The target is the MbtH protein from Kribbella.

Target sequence: MFRVTENRFVIGPRSFDGSFRLLRMPDGLALSARSWDDVWAACPEFNVPWRAIGFSDLVVRQQVLDVWGDHPDMPS

Starting minibinder sequence: SIEELKEENINFAVEILKISREKARKIVEKAIEVWKKEGQENAFFYLLDEIERKGIKIEKVQEKFVELLKALRELMEEILQ

Predicted complex (target, then binder):
């Protein structure tokens, strides 16, 4: 086995339709999410550990909190 | 070479965005600058912004977008070496 690279999601800036972008790194698979449920449903479907979720920046993080609310399993 | 990798990125950008090669070059050059200043993730988000600005649904070009991002990573590995 060569290098083990773990997939991760980055929640990014909102698109024009108001959903948040959800980018799988490192390959750049691009999705969107309208709720925490969308993100958690995407994790097993796209081989991303649920703990491997982050934000592109603190502004996006605050926007997610404002729109989706806190979630008990929210990544730190 | 860096120039060959850059031309490959421009080829993908033309294909995805359906724009002139001149405009595609400017977008690729901007993505390089964003990567240098703000990192890989933000460069990818910049490219998503450009796709959305053209009214293109990402799901219609998903595989090509991943190919472009792979090409951009290869280019940036050479640039930042």
């Amino acid at each position: 086995m060569f290098r083990v690279t773990e997939n991760r999601f980055v929640i990014g800036p909102r698109s024009f339709d108001g959903s948040f972008r959800l980018l799988r790194m490192p390959d750049g698979l691009a999705l969107s999410a309208r709720s925490w449920d969308d993100v958690w449903a995407a994790c097993p479907e796209f081989n991303v550990p649920w703990r491997a979720i982050g934000f592109s920046d603190l502004v996006v993080r605050q926007q997610v909190l404002d729109v989706w609310g806190d979630h008990p399993d929210m990544p730190s | 070479s860096i120039e060959e990798l850059k031309e490959e990125n421009i080829n993908f950008a033309v294909e995805i965005l359906k724009i002139s090669r001149e405009k595609a070059r400017k977008i690729v050059e901007k993505a390089i600058e964003v990567w240098k200043k703000e990192g890989q993730e933000n460069a990818f988000f910049y490219l998503l912004d450009e796709i959305e600005r053209k009214g293109i649904k990402i799901e219609k070009v998903q595989e090509k977008f991943v190919e472009l991002l792979k090409a951009l990573r290869e280019l940036m590995e050479e640039i930042l070496q």

All structures and outcomes here are computed, not measured, with each effect drawn from a comparison of predicted interfaces.

The first design combines Glu41→Asp in the binder's third helix with Arg73→His in its fourth. Glu41 forms a salt bridge with the target's Arg8 and lies against Val10 and Met25, while Arg73 hydrogen-bonds to the target's Pro26 backbone. If both mutations are engineered into this binder, the target is predicted to find it a looser partner. Asp41 keeps the salt bridge and Val10 but leaves Met25, and His73 makes no lasting contact. Both shorter side chains give something up, so this design alone cannot apportion the loss. The starting sequence remains the incumbent, the best design so far.

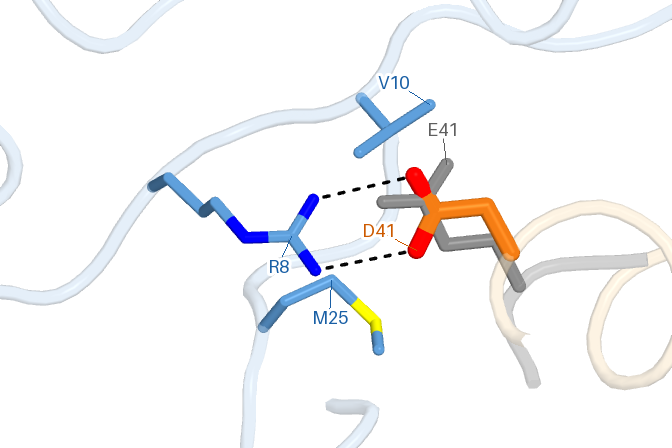
Glu41→Asp beside the target's Arg8, Val10 and Met25, with the old side chain gray, the new one orange and target residues blue. Throughout, dashed lines are the polar contacts of just the one model drawn; a bond that most other predictions lack is treated as absent in the text.

Next comes Glu52→Trp, in the third helix. Glu52 pairs with the target's Arg21, rests against Ser15 and Phe16, and hydrogen-bonds to the Phe16 backbone. In this variant, the binder's modelled hold on the target is much weaker. Trp52 touches only Ser15. A bulky, neutral ring cannot form a salt bridge, and the site probably needs that charge more than extra surface.

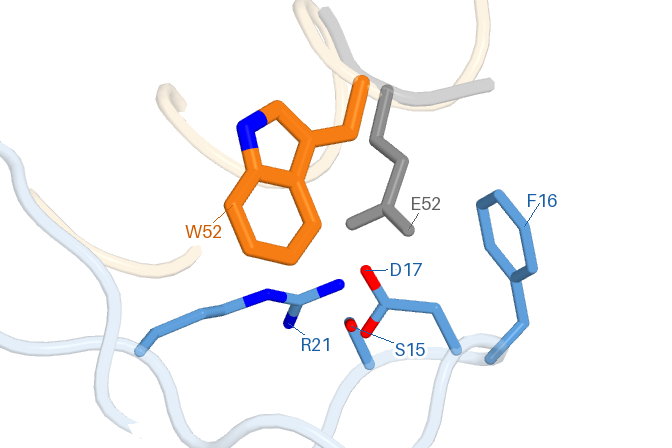
Glu52→Trp with the target's Ser15, Phe16, Asp17 and Arg21.

Glu52→Lys and Arg73→Asn together replace the binder residues that bond to the target's Arg21 and Pro26. The predicted consequence is greatly weakened binding. No reliable docked arrangement emerges, so there are no new contacts to read. Lysine would plausibly repel Arg21, and asparagine may fall short of Pro26, but the effects cannot be separated.

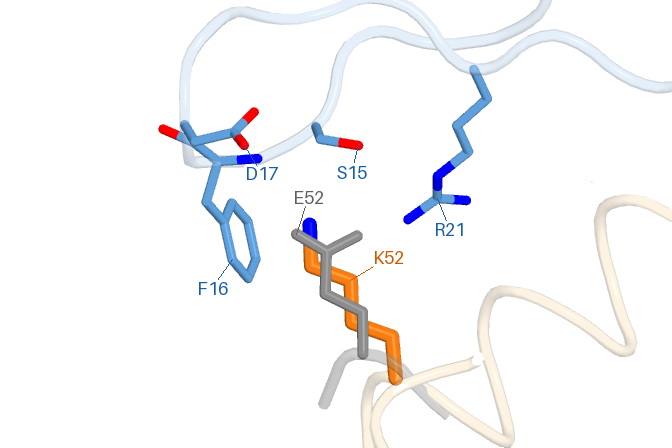
Glu52→Lys with the target's Ser15, Phe16, Asp17 and Arg21.

Val66→Gln alters a fourth-helix residue that only grazes the target's Asp27, Gly28 and Leu29. With this mutation built in, the target is expected to find the binder a tighter partner. Gln66 hydrogen-bonds to both the side chain and the backbone of Asp27 and settles against Gly28 and Leu29, although the binder's Phe44 loses touch with Gly28. Glutamine's reach and amide tip probably engage polar groups that valine cannot use. This design becomes the incumbent.

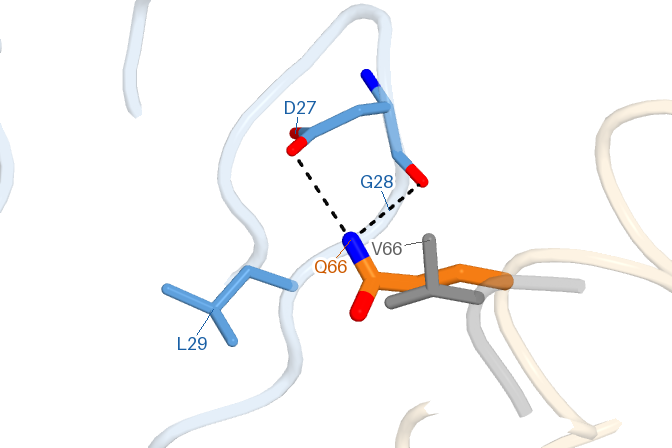
Val66→Gln with the target's Asp27, Gly28 and Leu29.

Phe45→Pro is paired with Arg73→Lys. In the third helix, Phe45 covers the target's Val10, Gly12, Pro13, Arg21, Leu23 and Ser56, while Arg73 reaches the Pro26 backbone. This variant's predicted hold is far weaker, and the binder has no dependable placement on the target. Proline removes a broad packing surface and tends to disrupt helices, which makes it the likelier cause, though the lysine may contribute.

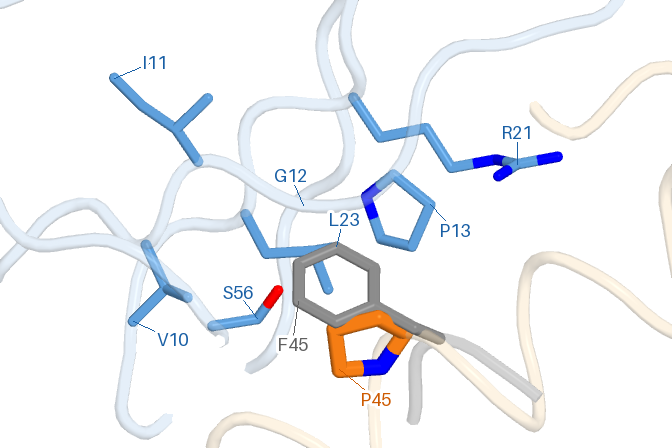
Phe45→Pro with the target's Val10, Ile11, Gly12, Pro13, Arg21, Leu23 and Ser56.

Glu41→Asp now appears alone, again at the residue touching the target's Arg8, Val10 and Met25. The computed consequence is essentially preserved binding, and the incumbent keeps Glu41. Asp41 retains Arg8 and Val10, so its contact with Met25 seems dispensable. This points to Arg73→His as the source of the first design's loss, although that design lacked Gln66.

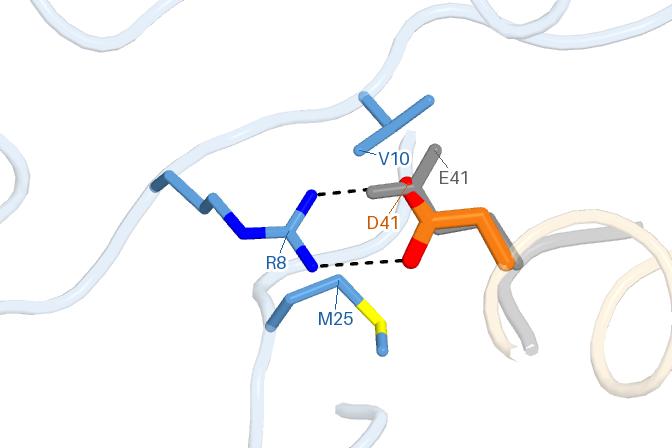
Glu41→Asp with the target's Arg8, Val10 and Met25.

Ile10→Val trims a residue in the binder's first helix that has no persistent contact with the target. If this mutation is introduced, the target should find the binder a more or less unchanged partner, by prediction. The valine makes no steady contact either, and a conservative swap away from the interface probably has little to alter. It is not carried forward.

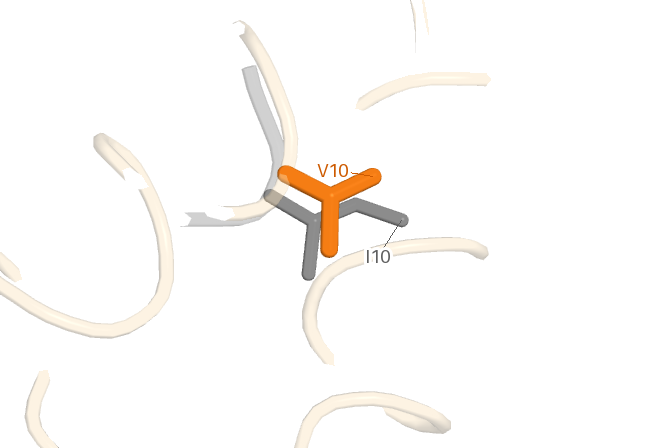
Ile10→Val, with no target residue near enough to be drawn.

Phe44→Tyr adds a hydroxyl to a third-helix ring that lies on the target's Leu23 and Met25. In the Tyr44 variant, the modelled hold is stronger. The ring keeps those neighbours, regains Gly28 and forms a hydrogen bond to the Pro26 backbone. The likely benefit is that tyrosine adds a polar anchor without sacrificing aromatic packing. Tyr44 joins Gln66 in the incumbent.

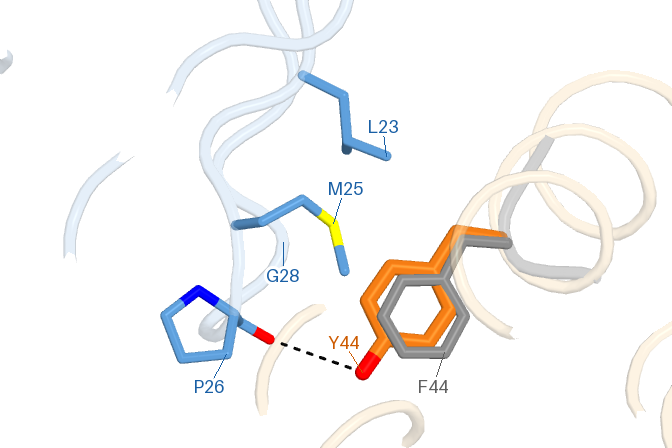
Phe44→Tyr with the target's Leu23, Met25, Pro26 and Gly28.

Gln62→Val changes a fourth-helix residue that hydrogen-bonds to the backbone of the target's Gly28 and Ala30 and leans on Leu29 and Ala30. The expected consequence is weakened binding. Val62 only brushes Leu29 and Ala30, and although the binder's Phe65 picks up Ala30, that apparently does not compensate. The exposed backbone of this target strand seems to call for a long side chain that can hydrogen-bond.

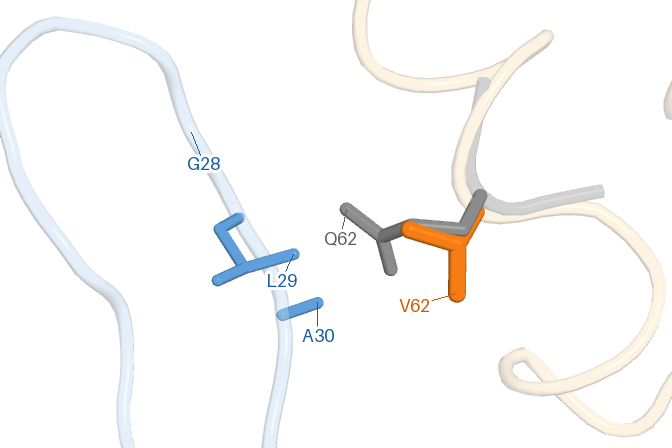
Gln62→Val with the target's Gly28, Leu29 and Ala30.

Leu48→His replaces a third-helix residue resting on the target's Arg21 and Ala30. With histidine here, the target is predicted to find the binder a looser partner. His48 keeps Arg21 but leaves Ala30. Elsewhere in the binder, Gln62 loses its bond to the target's Gly28, while Glu52 gains one to Ser15 and Phe65 meets Ala30. A small, polar ring probably fills this partly nonpolar space less well than leucine.

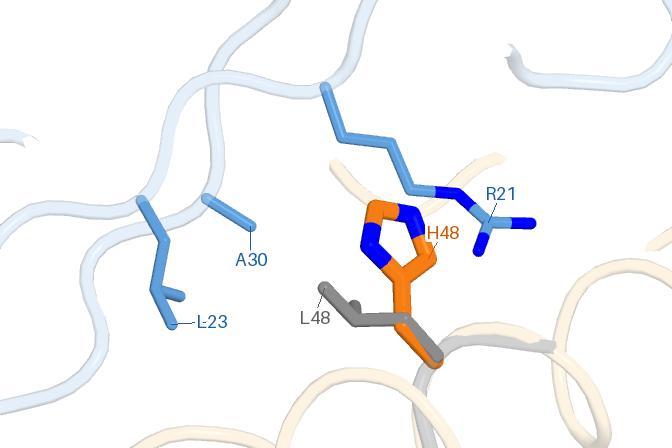
Leu48→His with the target's Arg21, Leu23 and Ala30.

Asn42→Met and Lys54→Ser both fall in the third helix, where Asn42 skims the target's Ser56 and Lys54 has no stable contact. This variant's computed hold is about the same. Met42 still only skims Ser56, and Ser54 stays unengaged. Both positions appear too peripheral for these changes to matter, and neither mutation is kept.

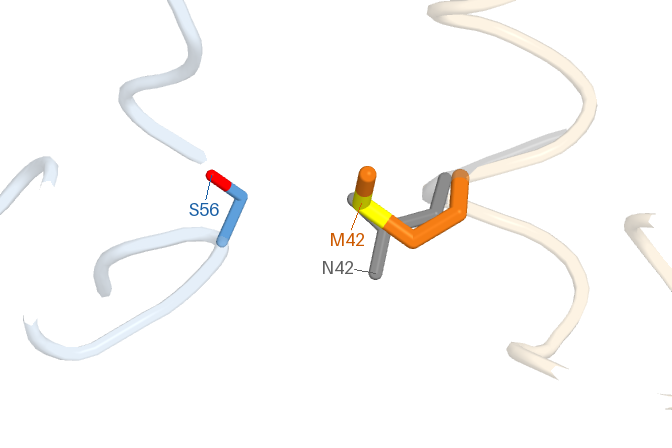
Asn42→Met with the target's Ser56.

Phe45→Val puts a small branched side chain in place of the ring spanning the target's Val10, Gly12, Pro13, Arg21, Leu23 and Ser56. The modelled consequence is weakened binding. Val45 reaches only Pro13, and the binder's Leu48 also slips away from Arg21. Being hydrophobic is apparently not enough here, since covering this patch across the target's strands takes a broad side chain.

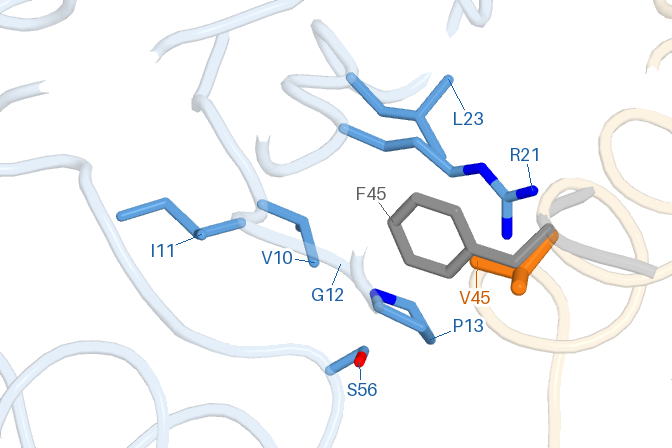
Phe45→Val with the target's Val10, Ile11, Gly12, Pro13, Arg21, Leu23 and Ser56.

Glu41→Met removes the charge from the residue that pairs with the target's Arg8 and touches Val10 and Met25. If methionine is engineered in, the target is expected to find the binder a roughly unchanged partner. Met41 lies against Val10 and Ser56, the salt bridge is gone, and the binder's Leu48 loses Arg21. Nonpolar packing may offset the missing charge pair, or that pair may contribute little. The incumbent stands.

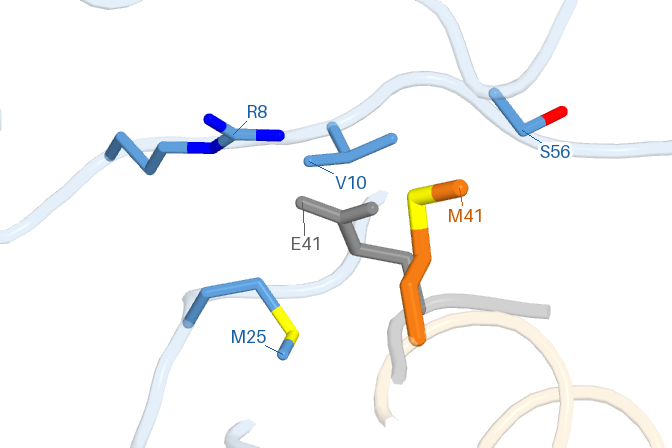
Glu41→Met with the target's Arg8, Val10, Met25 and Ser56.

Glu41→Tyr comes with Tyr44→Val. Glu41 contacts the target's Arg8, Val10 and Met25, while Tyr44 covers Leu23, Met25 and Gly28 and bonds to Pro26. In this double variant, the predicted hold is much weaker. Tyr41 keeps Val10 and Met25 without the salt bridge, and Val44 retains only Leu23, though the binder's Gln66 gains a bond to the Asp27 backbone. Since methionine at 41 does without the salt bridge, losing the ring at 44 is the likelier cause, but the new tyrosine could also play a part.

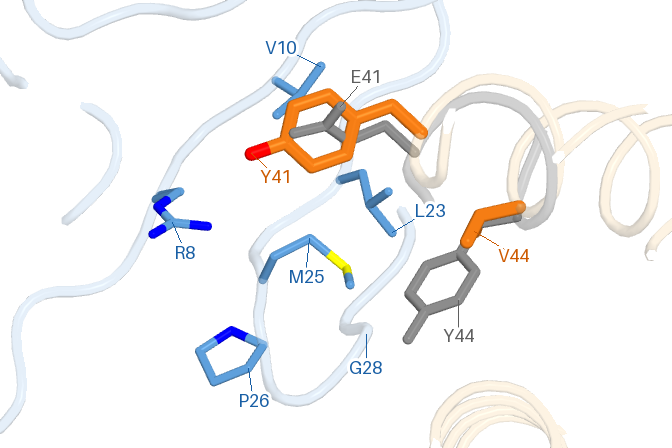
Glu41→Tyr and Tyr44→Val with the target's Arg8, Val10, Leu23, Met25, Pro26 and Gly28.

Glu41→Asp returns alongside Leu48→Tyr. Glu41 meets the target's Arg8, Val10 and Met25, and Leu48 sits on Arg21 and Ala30. The predicted consequence is strengthened binding. Asp41 again keeps Arg8 and Val10, while Tyr48 holds Arg21 and Ala30 and extends to Leu23. The binder's Glu52 trades its Phe16 contacts for a hydrogen bond to Ser15, and Gln62 loses its bond to Gly28. Asp41 alone made little difference in an earlier incumbent, so the gain probably comes from Tyr48, whose larger ring spans a patch that histidine does not. Both mutations enter the incumbent.

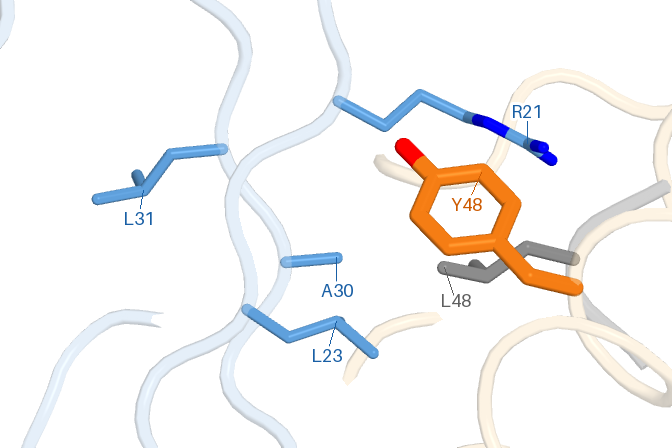
Leu48→Tyr with the target's Arg21, Leu23, Ala30 and Leu31.

Glu52→Pro is combined with Gln62→Glu. Glu52 now bonds to the target's Ser15 and Arg21, and Gln62 lies along Leu29 and Ala30, bonding to the Ala30 backbone. With these mutations, the target is predicted to find the binder a far looser partner. The complex has no trustworthy arrangement. Proline removes the acid and may distort the third helix, while glutamate lacks glutamine's hydrogen-bond donor, so either could be responsible.

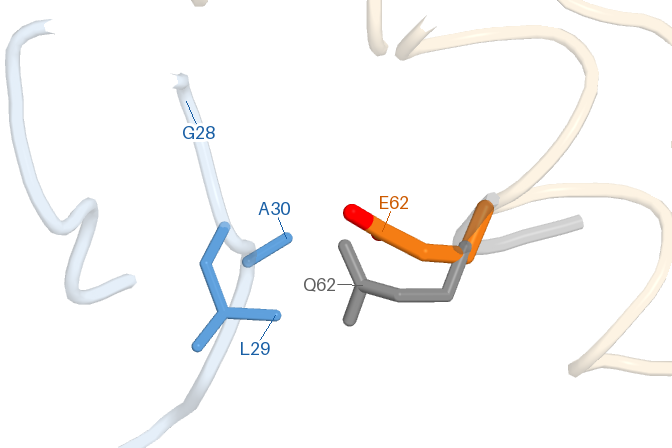
Gln62→Glu with the target's Gly28, Leu29 and Ala30.

Tyr44→Ile exchanges the ring that covers the target's Leu23, Met25 and Gly28 and bonds to the Pro26 backbone. In the Ile44 variant, the modelled hold is far weaker. Isoleucine touches only Met25, and the binder's Asp41 loses Val10. Together with the valine design, this suggests that a branched aliphatic side chain lacks the reach and flat face this site needs.

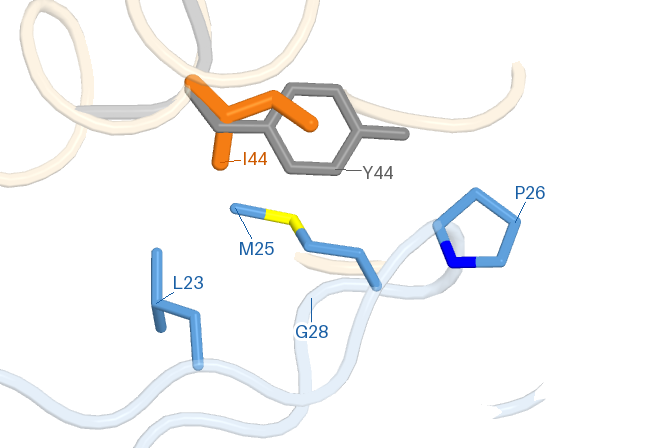
Tyr44→Ile with the target's Leu23, Met25, Pro26 and Gly28.

The best design overall carries Glu41→Asp, Phe44→Tyr, Leu48→Tyr and Val66→Gln. It is predicted to bind far better than the starting sequence, and its interface is modelled with confidence.

Final sequence: SIEELKEENINFAVEILKISREKARKIVEKAIEVWKKEGQDNAYFYLYDEIERKGIKIEKVQEKFQELLKALRELMEEILQ

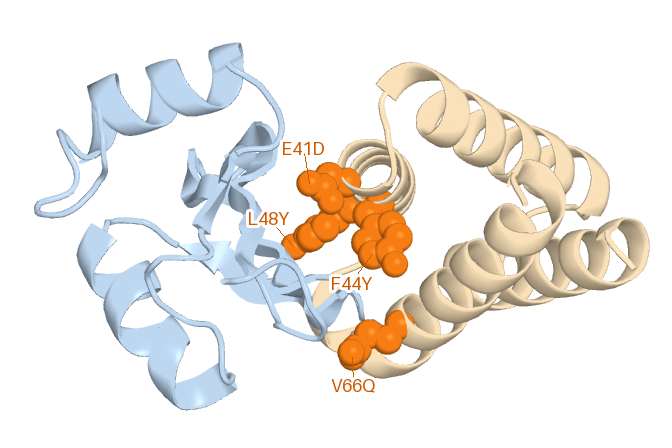
The final complex, with the target pale blue, the binder pale orange and side chains that differ from the start as orange spheres.

For this target, the predictions favor a cluster of aromatic rings on the binder's third helix. Phe45 covers the patch around the target's Val10, Pro13 and Leu23, Tyr44 lies on Leu23 and Met25 while bonding to the Pro26 backbone, and Tyr48 spans Arg21, Leu23 and Ala30. Beside them, binder position 52 favors an acid facing the target's Arg21, which also pairs with the binder's untested Asp49. Position 41 is more permissive, accepting glutamate, aspartate or methionine.

On the fourth helix, the predictions favor long polar side chains that hydrogen-bond to the target from Pro26 to Ala30: glutamine at 62 and 66 and, less certainly because it is never mutated alone, arginine at 73. They argue against branched aliphatic residues at 44 and 45, histidine at 48, tryptophan at 52 and valine at 62 or 66. Proline in the third helix and a positive charge at 52 also look unfavorable, though each appears only alongside another mutation.